Designing a nanobody against HypA

The target is the hydrogenase maturation factor HypA from Deinococcus.

Target sequence: MYEASIALSLLDVASEVLREHGAARASALTVRVGQWSSVAPEALTAAFPACAAGTGLEGARLSVVTVPGVGECPAHGRVTLDVTRGLRCPECGAPTPTLVQGNALELDELELAEPDLEDV

Starting nanobody, numbered sequentially along the chain: EVQLVESGGGVVQPGGSLRLSCAASGFTFSSENLYWYRQAAGIERELIASIEPDGRERYVKSVKGRFTISRDNSENTMYLQMNSLRAEDTGLYYCATGPGPTRIRLSSTHWGQGTLVTVSS

This is the structural model for those sequences.
């Protein structure tokens, strides 16, 4: 349900990008999913084909890249967070309430299915 | 910040020639694939040519043999030499970068204002 809504939003973005580039279809897309975004990559992957049906993304291969959370520790600077330990520095346990990455879901790349480019 | 600035457009007669330039900044130019797109009035933008970092050129059939894409990594500039121009070549011409000739990376894809090419009899 939640992942289906996310998939539909990604498809809206992807469809606009296709239009801007004069393409009718994409053969693949890559999505970056933050570990702290509350999106389950497996559920997104499962929901995507049904949501893509009837669009320029129908049949496209979805690749999901997981993005680790990075917080800001007063003593240790930027630290990679352990999702099982919450928003805390793994070195000292200090709170890291602001994420510098890992809380978003973004469409990263599209591969166009239709450009008919020829070598020289 | 990525910036691409197109120039060199103008009004020419059929059979004429123009050379377009794309001045680039804000990324490692020598390592990126580069593209020319064009957009005629009332039509969506179309990819017409690409050049890889190693200089490999590709073209759509409608421009192959008439257009030549090139890059100058020392000047961070890409060019499109357009020869034997036809009325159907009229439109706004845009440059772009990306990871491959059919691949769009959203974080590095930007559109400028374009440069207008008008081929009129």
């Amino acid at each position: 349900m939640y992942e289906a809504s996310i998939a539909l939003s990604l498809l809206d973005v992807a469809s606009e990008v296709l239009r801007e580039h004069g393409a009718a279809r994409a053969s693949a897309l890559t999505v970056r999913v933050g570990q702290w975004s509350s999106v389950a990559p497996e559920a997104l992957t499962a929901a995507f084909p049904a949501c893509a049906a009837g669009t320029g993304l129908e049949g496209a291969r979805l690749s999901v890249v997981t993005v680790p959370g990075v917080g800001e520790c007063p003593a240790h600077g930027r630290v990679t967070l352990d999702v099982t330990r919450g928003l805390r520095c793994p070195e000292c346990g200090a709170p890291t309430p602001t994420l510098v990455q890992g809380n978003a879901l973004e469409l990263d790349e599209l591969e166009l299915a239709e450009p008919d480019l020829e070598d020289v | 910040e990525v910036q691409l600035v197109e120039s060199g457009g103008g009004v020419v007669q059929p059979g004429g020639s123009l050379r377009l330039s794309c001045a680039a900044s804000g990324f490692t130019f020598s390592s990126e694939n580069l593209y020319w797109y064009r957009q005629a009035a009332g039509i969506e933008r179309e990819l017409i040519a690409s050049i890889e970092p190693d200089g490999r050129e590709r073209y759509v059939k409608s421009v192959k043999g008439r257009f030549t894409i090139s890059r100058d990594n020392s000047e961070n500039t890409m060019y499109l030499q357009m020869n034997s121009l036809r009325a159907e070549d009229t439109g706004l011409y845009y440059c772009a970068t990306g990871p491959g000739p059919t691949r769009i990376r959203l974080s590095s894809t930007h559109w400028g204002q374009g440069t207008l090419v008008t081929v009129s009899s």

All structures and effects on binding described here are computed, not measured.

What happens when the binder takes E57V in CDR2 and I104L in CDR3?

Result: The variant is predicted to bind far more weakly than the starting design, which remains the running best. Binder E57 originally touches target V120, while I104 rests against target V17, H21 and L112 and forms a backbone hydrogen bond with L110. The variant cannot be placed reliably on the target, and the effects of its two changes cannot be separated here.

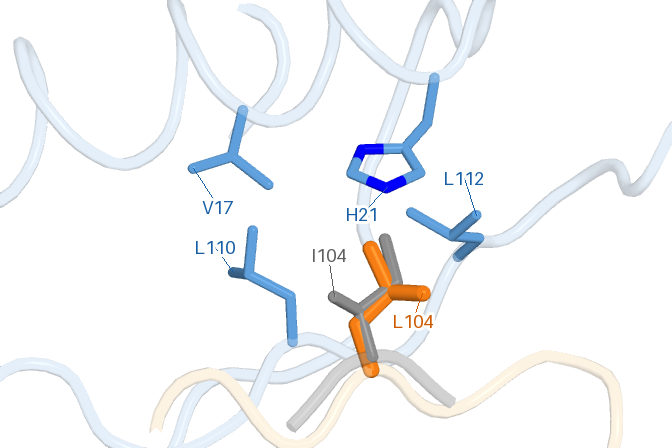
Binder change I104L beside target V17, H21, L110 and L112, with the old side chain gray, the new one orange and target residues blue. These views use one predicted model apiece and draw its polar contacts as dashes; only those that persist from model to model count as bonds in the text.

How does the binder fare with T28D in CDR1 and E57T in CDR2?

Result: It is expected to be a weaker binder than the running best, and neither change is kept. Binder T28 has no consistent contact with the target, whereas E57 lies against target V120. Disturbing that contact could matter, but the new binding arrangement is uncertain and either change may be responsible.

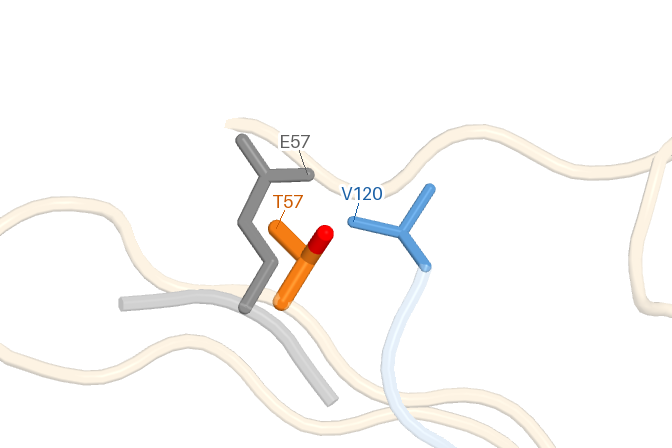
Binder change E57T with target V120.

What does Y59L do in the binder's CDR2?

Result: Predicted binding is about the same, and the running best keeps Y59. Leucine preserves the backbone hydrogen bond to target E118 but gives up tyrosine's contact with V120. This suggests that the aromatic ring adds little, since a main-chain bond can survive a change of side chain.

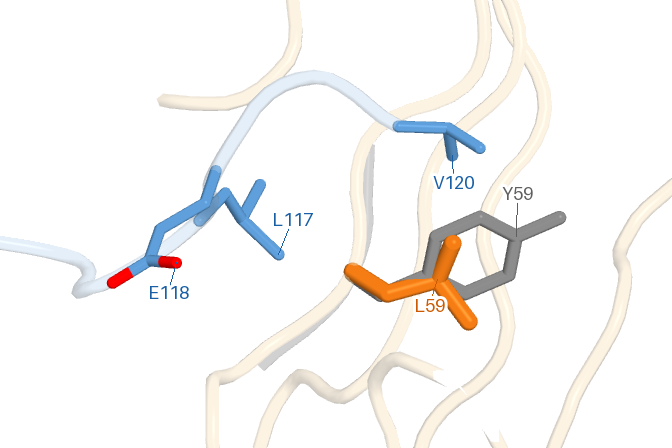
Binder change Y59L near target L117, E118 and V120.

What follows from T109L in the binder's CDR3?

Result: A much weaker binder is expected, so T109 stays. This threonine only grazes target H21, and the leucine variant has no dependable modelled position. So slight a contact does not explain so large a loss.

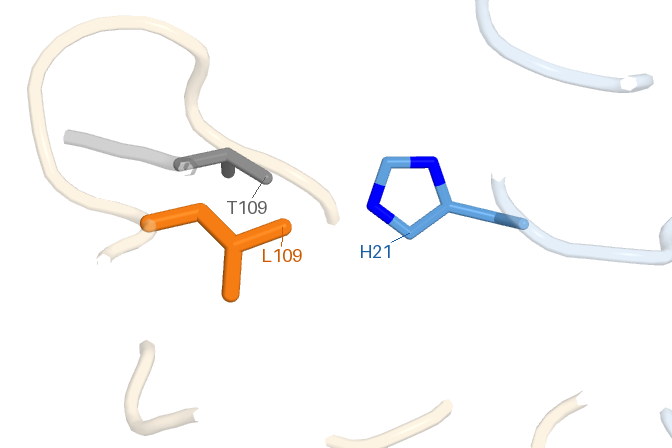
Binder change T109L with target H21.

What if the binder's CDR3 takes R105S and L106N together?

Result: The variant is predicted to bind much more weakly than the running best and is set aside. Binder R105 forms a salt bridge with target E109, and L106 sits against target V17 and L107 while its backbone bonds to D108. The new contacts are uncertain. Serine cannot supply the charge, and polar asparagine seems ill suited to those nonpolar neighbours, but the pair does not reveal which matters.

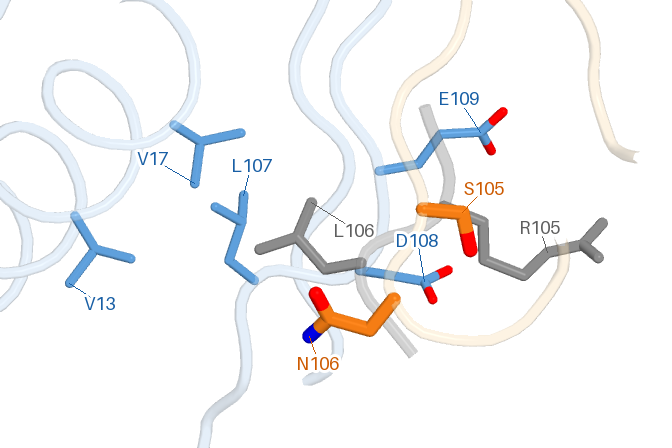
Binder changes R105S and L106N among target V13, V17, L107, D108 and E109.

How does L106H alone affect the binder?

Result: Binding is predicted to be weaker, and the running best retains L106. Like leucine, histidine touches target V17 and L107 and makes the backbone hydrogen bond with D108. With the same partners present, the likely difference is chemical: a flat, polar ring may match this hydrophobic patch less well than leucine does.

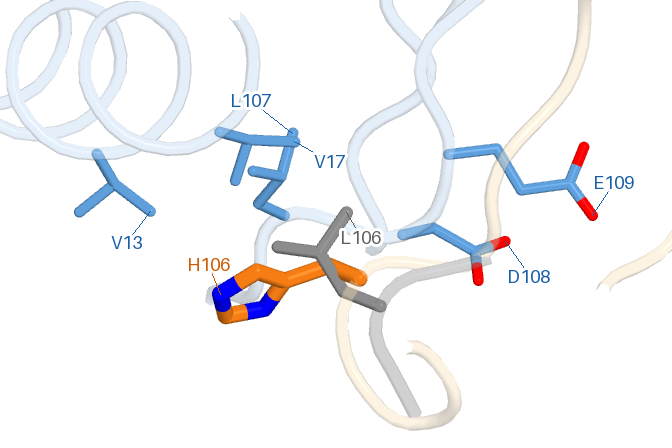
Binder change L106H near target V17, L107 and D108.

What does I104L do to the binder on its own?

Result: This variant is expected to be a weaker binder and is not carried forward. It has no reliable placement to show whether isoleucine's contacts with target V17, H21 and L112 survive. The two side chains are the same size, which points to shape. Isoleucine branches at the beta carbon, next to the backbone, and that may favor the extended conformation that pairs with target L110.

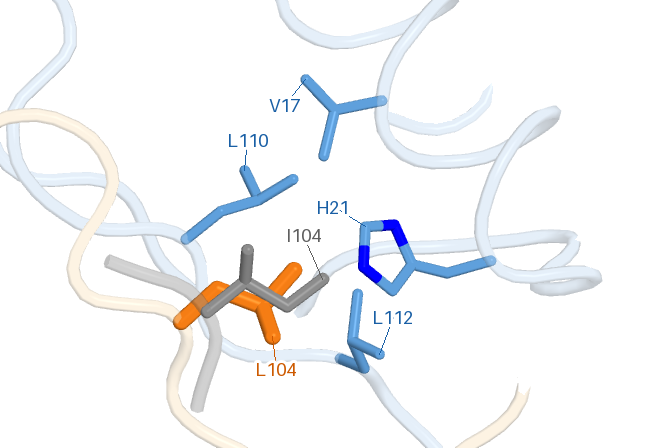
Binder change I104L among target V17, H21, L110 and L112.

What about I104K at the same binder position?

Result: The lysine variant is predicted to bind far more weakly, leaving the running best unchanged. Its own contacts cannot be established. Lysine lacks beta branching and would bring a charge to the site beside target V17 and L112, where shedding water from a charged group is probably costly.

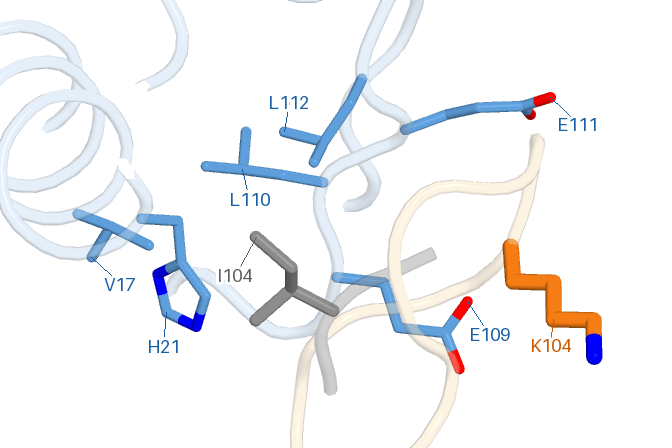
Binder change I104K, laid onto the earlier design's pose, with target V17, H21, L110 and L112.

What comes of combining G100S and I104V in the binder's CDR3?

Result: The variant is predicted to bind more tightly and becomes the running best, carrying both changes forward. Binder position 100 has no lasting target contact as either glycine or serine. V104 keeps the contacts with target H21 and L112 and the backbone bond to L110, though it does not reach V17 in this model.

Elsewhere, binder P101 now meets target P115 and L117, binder R58 trades its salt bridge with target D119 for a packing contact, and binder E44 loses touch with target R19. Valine preserves beta branching and serine may restrain the loop, but neither change can be credited alone.

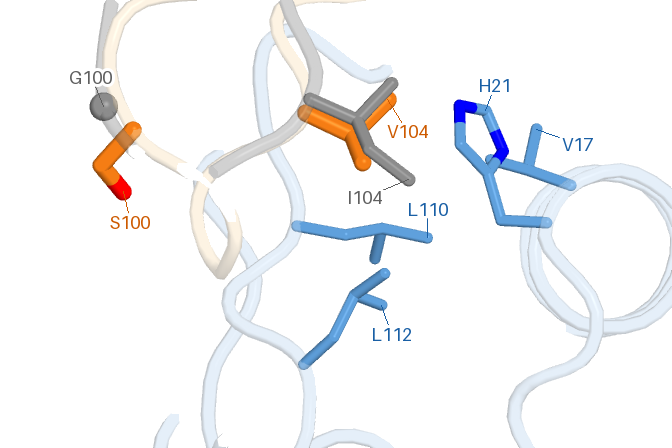
Binder changes G100S and I104V with target V17, H21, L110 and L112.

How does the binder respond to T102F in CDR3?

Result: It is expected to be a far weaker binder than the new running best, so T102 stays. This threonine hydrogen bonds to target E111, pairs backbones with L112 and lies against L112 and E114. No trustworthy arrangement emerges for phenylalanine, whose side chain cannot form such a hydrogen bond and may be too bulky here.

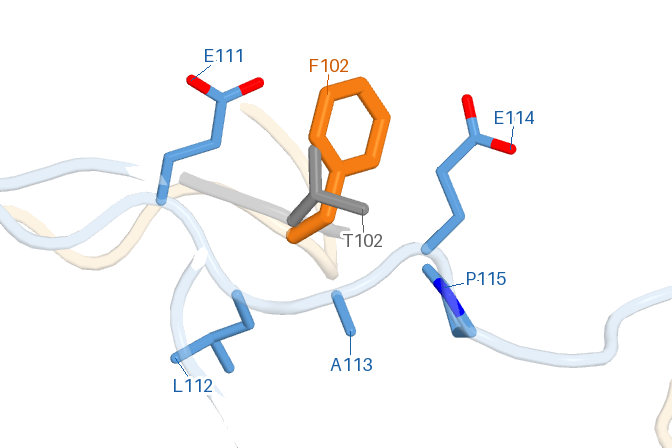
Binder change T102F beside target E111, L112 and E114.

And what does T102Y do at that binder position?

Result: Weaker binding is predicted, and the change is dropped. Tyrosine keeps the backbone bond to target L112 and the contact with E114, and it also reaches P115. It loses threonine's hydrogen bond to E111 and its close packing against L112, and the new contact apparently does not make up for them.

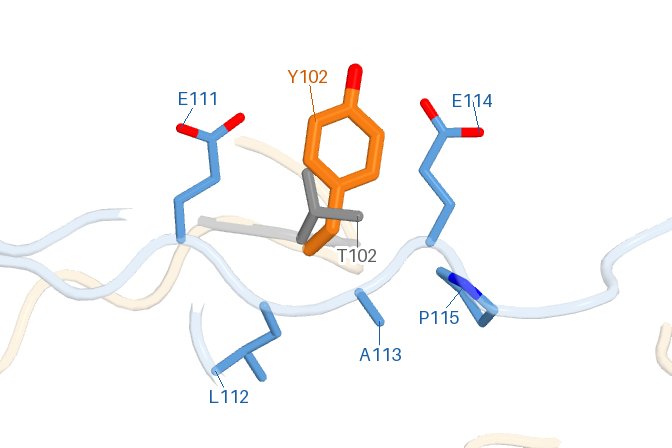
Binder change T102Y beside target E111, L112, E114 and P115.

What happens when T102F is paired with T109S in the binder's CDR3?

Result: The variant is predicted to bind far more weakly than the running best, and both threonines stay. The changes replace the residue that bonds to target E111 and the one that brushes target H21, leaving the complex poorly defined. T102F alone already causes a large predicted loss, so this says little about T109S except that it brings no rescue.

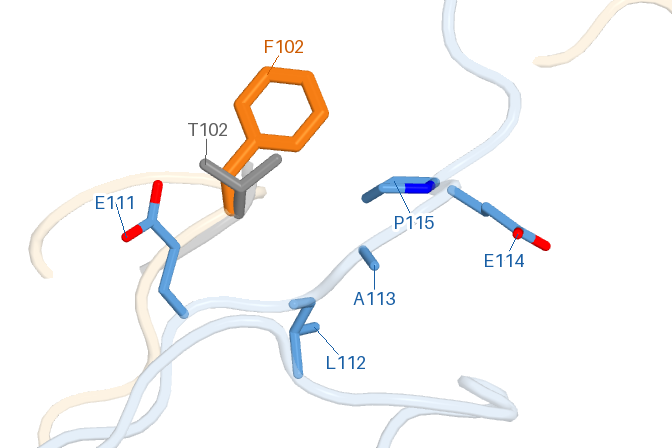
Binder change T102F with target residues E111 through P115.

What if T102G removes that binder side chain altogether?

Result: A much weaker binder is expected, and the running best stands. The variant's position is uncertain, but glycine has no side chain to offer target E111, L112 or E114, and it loosens the backbone. Since glycine and both aromatic residues all fall short, excess bulk cannot be the whole explanation. Threonine's combination of a hydroxyl and a compact branched shape probably matters.

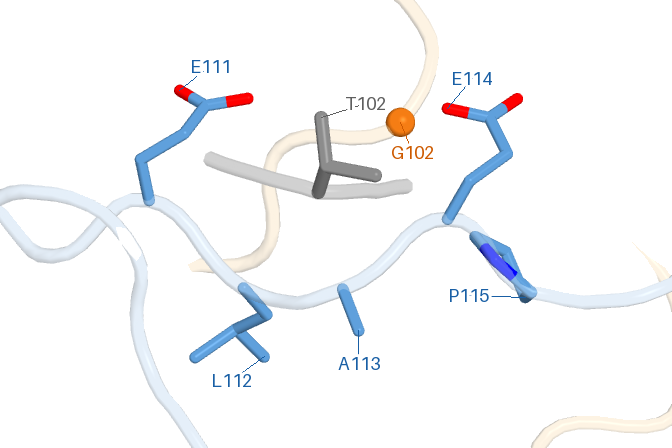
Binder change T102G, laid onto the earlier design's pose, near target E111, L112 and E114.

What is the effect of V104M in the binder's CDR3?

Result: The methionine variant is predicted to bind much more weakly, so V104 is retained. Valine nestles against target H21 and L112, while methionine's contacts cannot be assigned with confidence. Hydrophobicity alone appears insufficient: methionine, like leucine and lysine, lacks the beta branch that valine and isoleucine share.

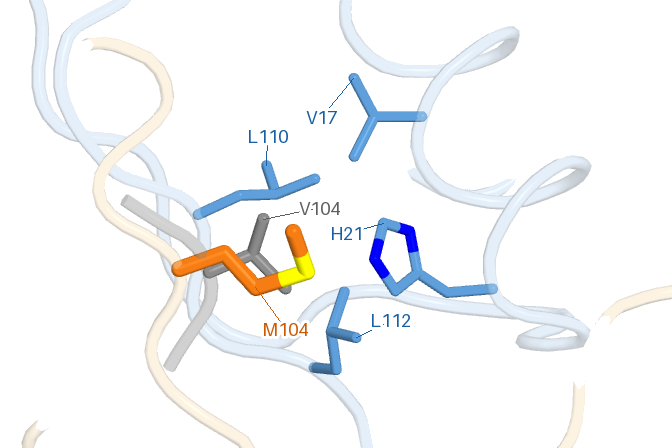
Binder change V104M among target V17, H21, L110 and L112.

How do R56I in CDR2 and R103F in CDR3 affect the binder together?

Result: The pair is expected to make a far weaker binder and is not kept. In the running best, binder R56 forms a salt bridge with target D119, and binder R103 forms one with target E109 while touching E111. The variant yields no reliable complex. Removing positive charges that face an acidic surface is a plausible cause, although each arginine's share is unknown.

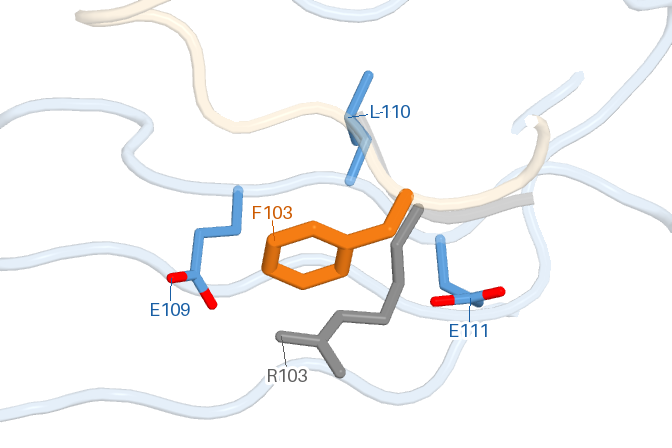
Binder change R103F beside target E109, L110 and E111.

What does R105I do in the binder's CDR3?

Result: This variant is expected to be a stronger binder and becomes the running best. Isoleucine stays in contact with target E109, without arginine's salt bridge. Binder L106 now also touches E109, and binder framework residue R45 gains a contact with target E20. A beta-branched residue may steady this stretch of CDR3 along the target strand, while binder R103 still supplies a charge partner for E109.

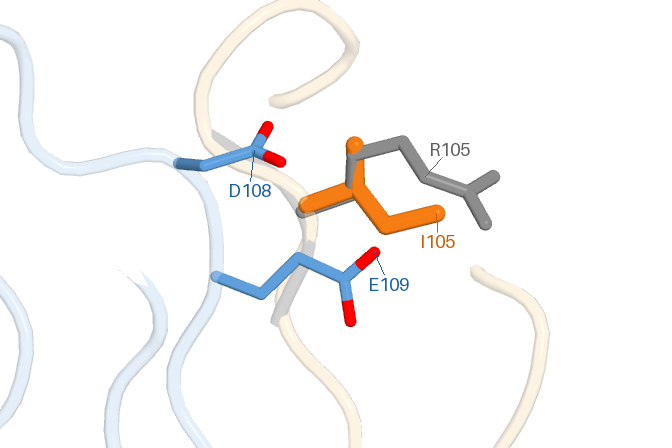
Binder change R105I with target D108 and E109.

What happens with R56E and Y59F together in the binder's CDR2?

Result: The variant is predicted to bind far more weakly than the running best, and neither change is adopted. Binder E56 puts a negative charge near target D119, where arginine makes a salt bridge. F59 keeps tyrosine's backbone bond to target E118 and its contact with V120. Binder R58 gains a salt bridge to D119, and binder P101 loses contact with target L117. Charge repulsion is the likeliest cause, given that position 59 tolerates leucine, but R56E is not tested alone.

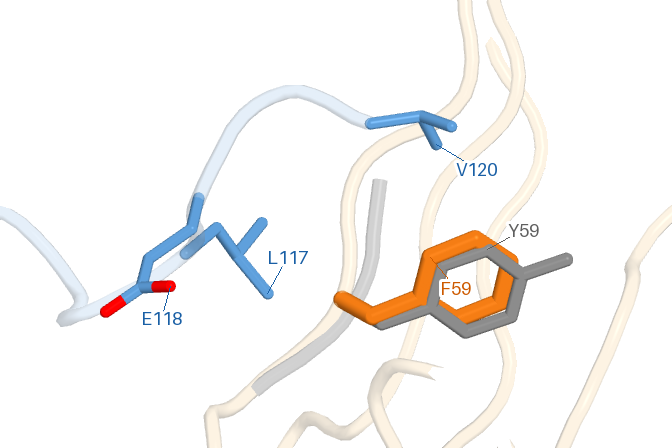
Binder change Y59F near target L117, E118 and V120.

The best design overall carries G100S, I104V and R105I. It is predicted to bind far more tightly than the starting nanobody, with moderate confidence in the modelled interface.

Final sequence: EVQLVESGGGVVQPGGSLRLSCAASGFTFSSENLYWYRQAAGIERELIASIEPDGRERYVKSVKGRFTISRDNSENTMYLQMNSLRAEDTGLYYCATGPSPTRVILSSTHWGQGTLVTVSS

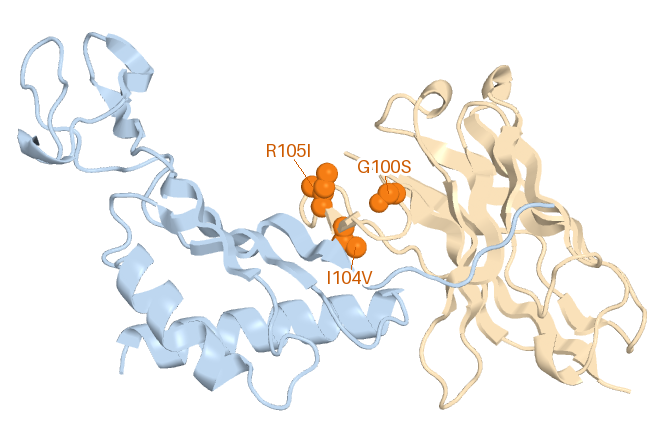
The whole final complex, with the target pale blue, the binder pale orange and the side chains that differ from the start as orange spheres.

Against this target, the predictions favor a CDR3 that runs alongside a target strand, with binder positions 102, 104 and 106 making backbone hydrogen bonds to target L112, L110 and D108 respectively. Position 102 does best with threonine, which also bonds to target E111. Position 104 suits a beta-branched hydrophobic residue, valine or isoleucine, facing target V17, H21 and L112. Leucine is preferred at 106, against target V17 and L107, and isoleucine is favored over arginine at 105. Serine at 100 is supported only in combination with V104.

Around this core, the predictions favor keeping positive charges opposite the target's acidic residues, with binder R56 at D119 and binder R103 at E109, though that evidence comes from paired changes. Binder position 59 seems to contribute mainly through its backbone. The binder's framework adds contacts that no variant tests: Y37, R45 and W111 meet the target around E20 to G22, L47 lies against target P115 and L117, and K64 forms a salt bridge with target E118.

In the binder, the predictions argue against aromatic residues or glycine at 102, leucine, methionine or lysine at 104, histidine at 106 and leucine at 109. With less certainty, they also discourage asparagine at 106, replacing E57, and placing a negative charge at 56.